# A helical minibinder against an ABC transporter domain-containing protein

## The starting design

The starting design was an 81-residue minibinder of four helices, set against an ABC transporter domain-containing protein from Spiralia. Its first helix lay across a largely hydrophobic surface of the target's strands, its second ran alongside a neighbouring strand, and the last two met a nearby helical region. All structures and binding effects described here were predicted by computation, and none was measured.

Target: MHRAHGKMMRKLIDENELSTLNLQWWRSQIGFVSQEPILFDATIKENIAYGDTSREVPFDEIQEAAKNANIHDFIISLPQQYETNVGSKGTQLSGGQKQRIAIARALIRNPKVLLLDEATSALDTENERIVQEALDQISKGRTTIVIAHRLSTIQNSDRICVLRRGHIVESGKHDELLTLKGYYYRLAQANK

Starting binder: MSEEEKEKKEKKEERIEEYIALLIYAYTKVVLKKKGKSEKEAIDVAFEITSDPELLEKKVEALMKAEGVKTKEELMKKILQ

The two are predicted to dock like this:
Amino acid sequence: MHRAHGKMMRKLIDENELSTLNLQWWRSQIGFVSQEPILFDATIKENIAYGDTSREVPFDEIQEAAKNANIHDFIISLPQQYETNVGSKGTQLSGGQKQRIAIARALIRNPKVLLLDEATSALDTENERIVQEALDQISKGRTTIVIAHRLSTIQNSDRICVLRRGHIVESGKHDELLTLKGYYYRLAQANK
Amino acid sequence: MSEEEKEKKEKKEERIEEYIALLIYAYTKVVLKKKGKSEKEAIDVAFEITSDPELLEKKVEALMKAEGVKTKEELMKKILQ
Repeated sequence: MHRAHGKMMRKLIDENELSTLNLQWWRSQIGFVSQEPILFDATIKENIAYGDTSREVPFDEIQEAAKNANIHDFIISLPQQYETNVGSKGTQLSGGQKQRIAIARALIRNPKVLLLDEATSALDTENERIVQEALDQISKGRTTIVIAHRLSTIQNSDRICVLRRGHIVESGKHDELLTLKGYYYRLAQANK
Repeated sequence: MSEEEKEKKEKKEERIEEYIALLIYAYTKVVLKKKGKSEKEAIDVAFEITSDPELLEKKVEALMKAEGVKTKEELMKKILQ
């Protein structure tokens, strides 16, 4: 059963989904937020709109993305609001402000998959809380991948993936993986 | 190359491969759920593909060919741009 199911799915992906379906669609379904996002030398509006270069993004969508990233109130408090220049020559922003602008950028394309690579680990406690609240809200209805180095960060996840040499070698909840006494178990013991 | 540069390059390549495996896992889950499979069915297939080195490498090679790139780093950058 498991082998037959996997073979049929591989055939569907190889023959129809990956070779015949639009790879632009696949790329459009991924939102990425890194630990230290880079803002361009451009306005806040332009930095957020960059998340979808396939179209001219309406301003109301830019505002909605900023609201979902919990950055809209900050933006409208600035003298030039969304027309404020940022980046290396513009207004200086905190790490948490840059991160929330990057979150808004990732949301613009309405992705089905979010990849969060240590998205809060460089932030102070208050900014971490604010950013994490935004991340929790936008993760609803999406597949969210959180890459973190601390087990306490991932321990309560719906599903933990353990990777080794480029492969997922274990997948499951914290307690399930501990009972396997495999790679995750060894990692948990080393942290004691 | 120095010993330190060799170790740094190997860690970067491994991280790139891990990103790609996670993205294939998530994409497979999304596609199967969109086609009406249960959460469990979608997860089981995603894990089967990404946990088997031969299956995963075939998917990566097919994606690299379809995207017109020659390295996994180029593939990752194109997907995450």

Edits always refer to the binder, and target residues are identified as such. Each mutant was compared with its parent, the best design up to that point.

## Helix 1 and its neighbours

The first mutant was Leu22→Lys + Lys35→Ser + Lys78→Phe. Leu22 had rested against target Ile145, Ile147 and Leu163, Lys35 had no stable partner, and Lys78 lay beside the like-charged target Arg27. This mutant was expected to bind far more weakly than the parent. It could not be placed reliably on the target. Burying a charge among hydrophobic side chains at position 22 was a plausible cause, although that edit was not isolated.

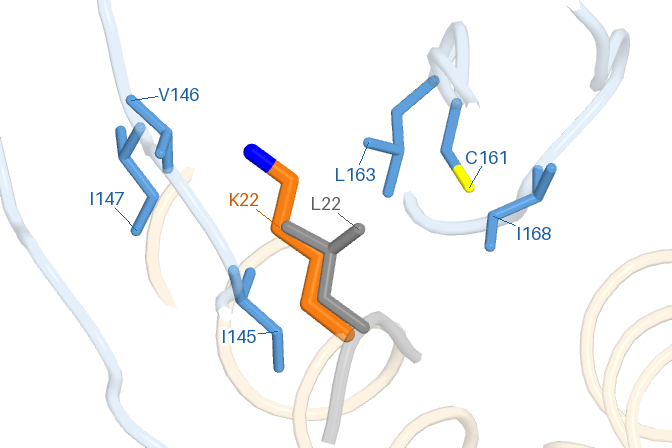
Leu22→Lys near target Ile145, Ile147 and Leu163, with the old side chain in gray, the new one in orange and target residues in blue. Each close-up shows one of several predicted models, with close polar atoms joined by dashes; the text goes by what most predictions agree on, which may be fewer bonds.

Val45→Arg replaced a contact with target Met9. With it in place, the target was predicted to be engaged about as well as before. The arginine only grazed target Ile13, suggesting that the original contact contributed little.

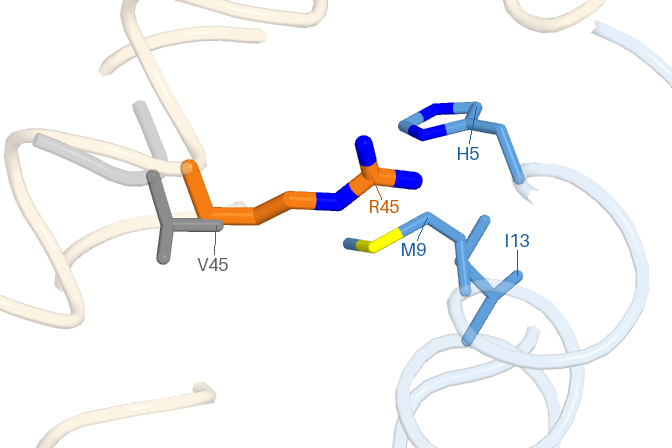
Val45→Arg with target His5, Met9 and Ile13.

In Ala26→Thr + Ala66→Gly + Glu67→Val, the old residues had touched target Val113 and Ile145 (Ala26), Leu23 (Ala66), and Leu23 and Arg27 (Glu67). The computed verdict was neutral. Thr26 kept the alanine's partners, while Gly66 and Val67 scarcely reached the target. Glu67's salt bridge to target Arg27 seemed dispensable, though losing the repulsion between that arginine and binder Lys78 may have compensated.

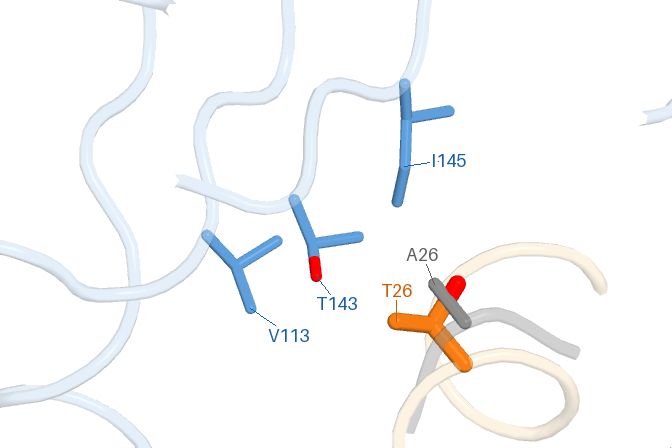
Ala26→Thr with target Val113, Thr143 and Ile145.

Tyr27→Val removed a ring lying against target Leu18, Trp25 and Trp26. Following this edit, the modelled binder held the target about as strongly as before. Valine retained only target Trp26, so a large aromatic appeared unnecessary here.

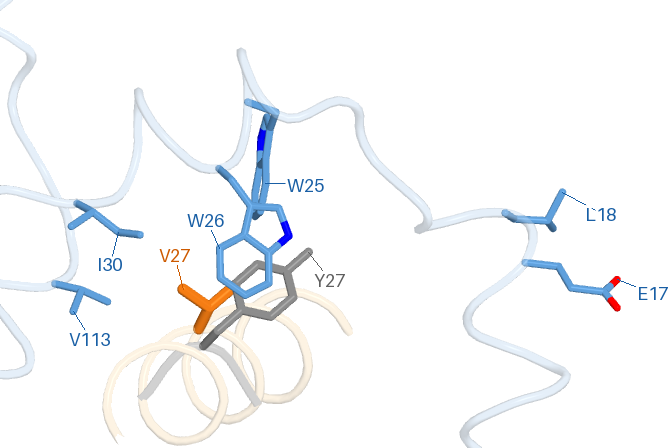
Tyr27→Val with target Leu18, Trp25, Trp26 and Ile30.

## The margins of the interface

Val31→Met lengthened a side chain that had no consistent target contact. The prediction showed no real change from the parent. Methionine reached target Trp25, but binder Leu63 and Ala66 lost contacts, perhaps offsetting any benefit.

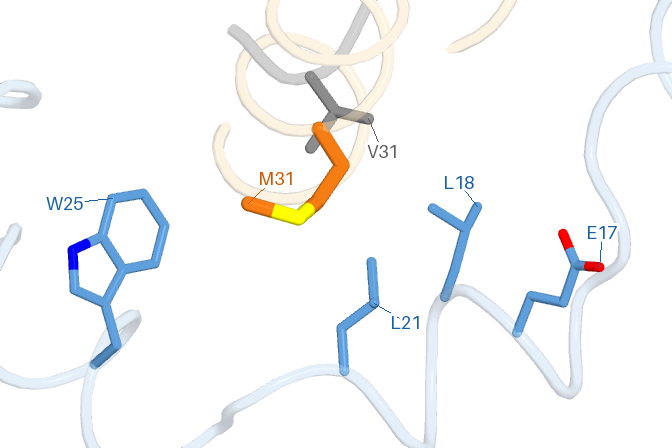
Val31→Met with target Leu18, Leu21 and Trp25.

Next came Thr28→Val + Ile43→Thr + Glu48→Lys. Thr28 had no regular partner, Ile43 leaned on target Arg159, and Glu48 formed a salt bridge with target Arg10. No net effect on binding was predicted. Thr43 still met the arginine, whereas Val28 and Lys48 made no lasting contact. The lost salt bridge was probably worth little, as is common where water competes for the charges.

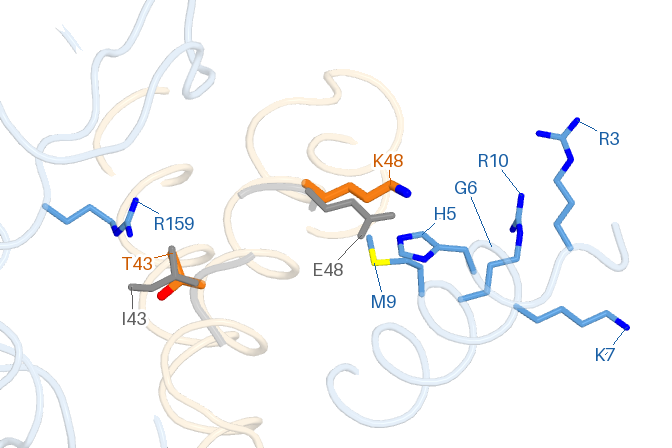
Glu48→Lys and Ile43→Thr with target Met9, Arg10 and Arg159.

Pro53→Leu altered a residue adjoining target His167. One would expect this mutant to bind about as tightly as the parent. Leucine met the same histidine, which apparently accepted either nonpolar neighbour. The starting design thus remained the parent.

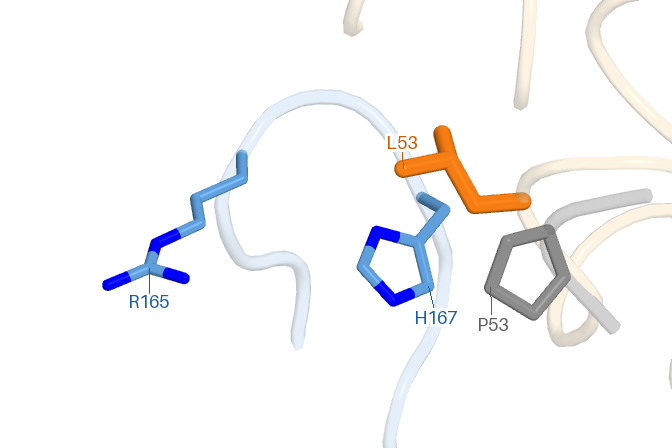
Pro53→Leu with target Arg165 and His167.

## The target's helical patch and flanking strand

Tyr27→Val + Lys29→Gln + Glu67→Asn changed the tyrosine against target Leu18, Trp25 and Trp26, a lysine skimming target Thr143, and the glutamate paired with target Arg27. With these edits, the target was predicted to be engaged better, and the mutant became the parent. Val27 touched target Trp25, Trp26 and Ile30, Gln29 had no steady partner, and Asn67 hydrogen-bonded to the backbone of target Leu21 and Leu23. Binder Lys78 also drew away from target Arg27.

Tyr27→Val alone had been neutral, so the gain presumably required at least one of the other edits. Asparagine's short amide suits exposed backbone, but its contribution was not tested separately.

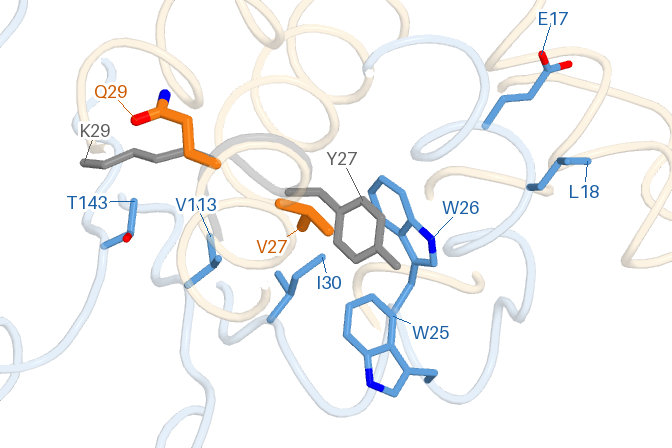
Tyr27→Val and Lys29→Gln with target Trp25, Trp26, Ile30 and Thr143.

Ser51→Met replaced a residue that brushed target His167 and Ile168. It was computed to be neutral for binding. Methionine made only glancing contact with target Ile168, evidently finding no pocket to fill.

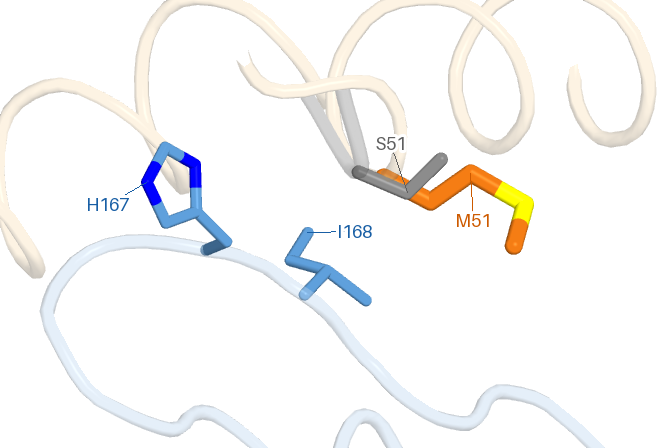
Ser51→Met with target His167 and Ile168.

Leu75→Phe enlarged a side chain resting on target Leu23. Afterwards, predicted binding was about as strong as before. The ring kept the same partner, and gains and losses elsewhere may have cancelled.

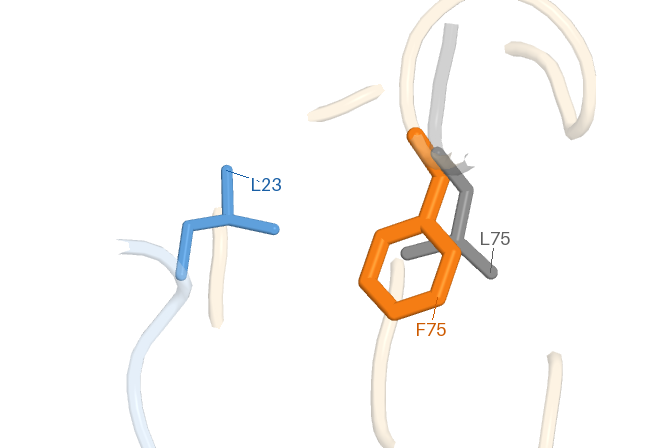
Leu75→Phe with target Leu23.

## The hydrophobic centre and its surroundings

Leu23→Met changed the binder residue seated against target Ile30 and Leu115. The prediction was a regression from the parent. Methionine kept target Ile30 but lost Leu115, suggesting that an unbranched chain filled the site less well.

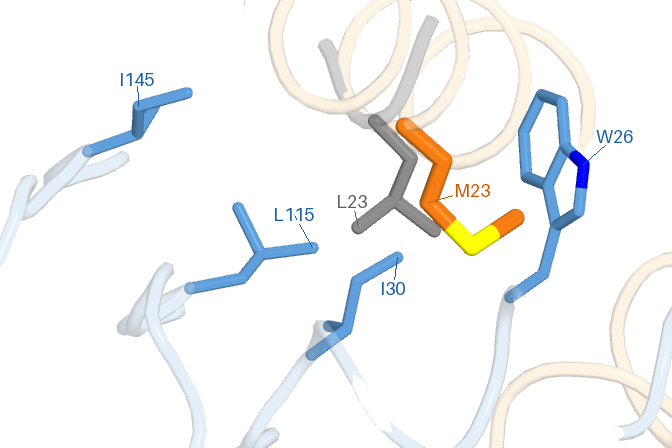
Leu23→Met with target Trp26, Ile30, Leu115 and Ile145.

Leu63→Phe replaced a leucine touching target Leu21 and Trp26. Enhanced binding was predicted, and this mutant became the parent. Phe63 lay against target Leu23 and Trp26, where a broad ring probably covered the hydrophobic surface more fully. Elsewhere, binder Arg15 gained a salt bridge to target Glu118, and binder Lys59 a hydrogen bond to the backbone of target Ile13.

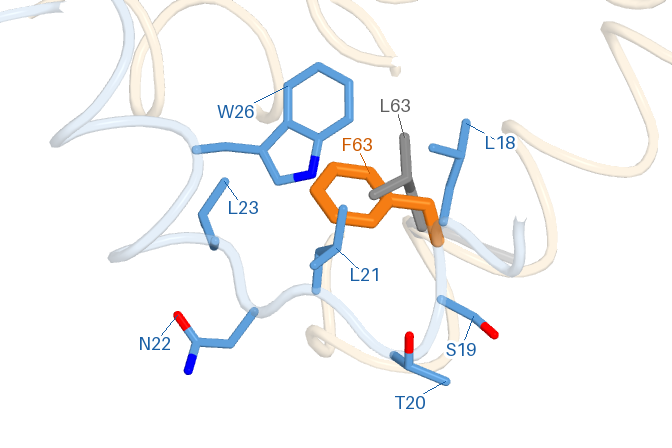
Leu63→Phe with target Leu21, Leu23 and Trp26.

Leu23→Phe made the same substitution at the site formed by target Ile30 and Leu115. One would expect this mutant to bind far more weakly than the parent. The ring met target Trp26 and Ile30 but not Leu115, while binder Arg15, Tyr19 and Leu22 each lost a partner. Its bulk may have unseated helix 1.

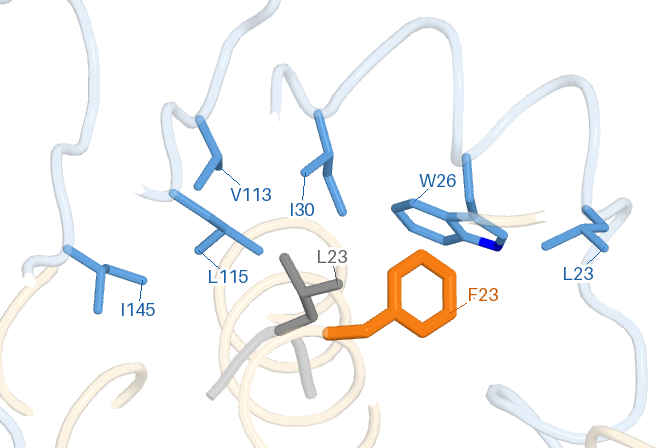
Leu23→Phe with target Trp26, Ile30 and Leu115.

Phe47→Leu removed a ring spanning target Ile168 to Ser171. The modelled target was engaged about as well as by the parent. Leucine kept target Ile168 and Ser171, and a new hydrogen bond from binder Ser51 to the backbone of target Ile168 may have offset the losses, which included binder Tyr25's bond to target Ser171.

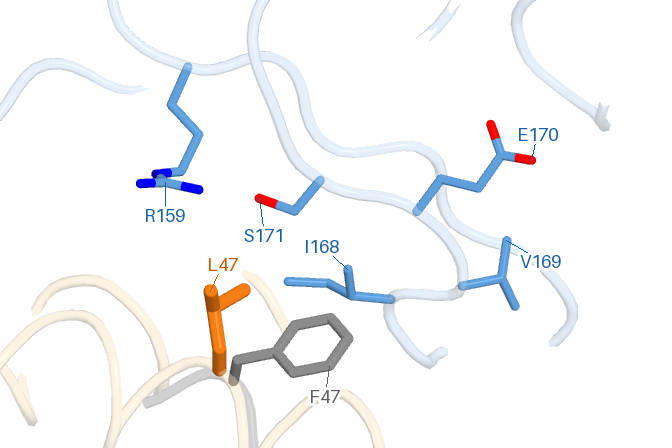
Phe47→Leu with target Ile168, Val169, Glu170 and Ser171.

In Leu23→Ala + Val27→Tyr + Leu55→Ala, the old residues had contacted target Ile30 and Leu115 (Leu23), Trp25, Trp26 and Ile30 (Val27), and Ile13 (Leu55). The computed effect was strongly destabilizing for binding. Ala23 touched only target Trp26, Tyr27 met target Leu21, Trp25 and Trp26, and Ala55 hardly reached target Arg10. Neither position 23 nor 27 now covered target Ile30. An underfilled site at 23 would agree with its sensitivity to methionine and phenylalanine, but the other edits could have contributed.

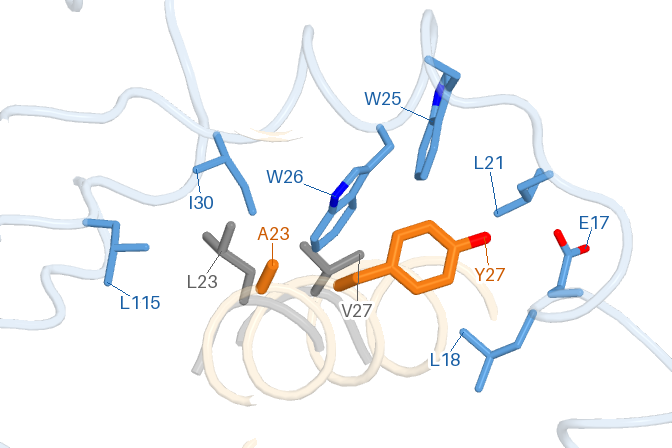
Val27→Tyr and Leu23→Ala with target Trp25, Trp26, Ile30 and Leu115.

## What the target asks of a binder

The best design carried Tyr27→Val + Lys29→Gln + Leu63→Phe + Glu67→Asn. It was predicted to bind far better than the starting design, with a confidently modelled interface.

Final binder: MSEEEKEKKEKKEERIEEYIALLIYAVTQVVLKKKGKSEKEAIDVAFEITSDPELLEKKVEAFMKANGVKTKEELMKKILQ

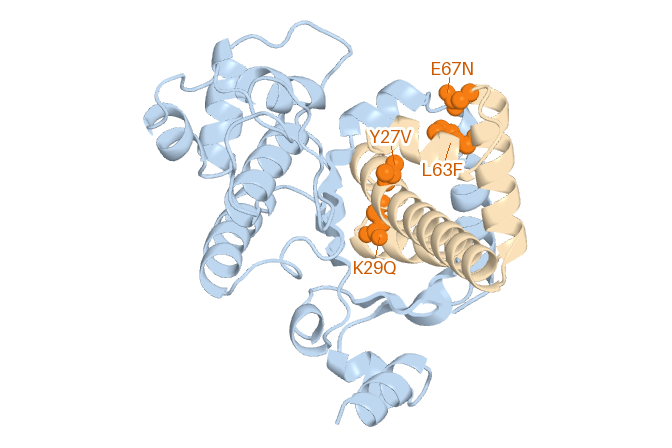
The final complex, with the target in pale blue, the binder in pale orange and side chains that differ from the start as orange spheres.

The predictions favor a closely fitted hydrophobic face on binder helix 1, with leucine at 23 against target Ile30 and Leu115 and, less certainly, leucine at 22 against target Ile145, Ile147 and Leu163. They favor phenylalanine at 63 beside target Trp26 and, as a set, Val27, Gln29 and the backbone-binding Asn67. Binder Arg15 and Tyr19 at target Asp117, and the backbone pairing of binder Thr50 with target Ile168, were present in both the starting and final designs, but these residues were never edited.

Binder positions 31, 45, 47, 51, 53 and 75 accepted the substitutions tried without predicted gain. The changes to avoid, according to the predictions, are a longer or bulkier residue at 23 and, on the weaker evidence of combined edits, a very small one there or a charge at 22.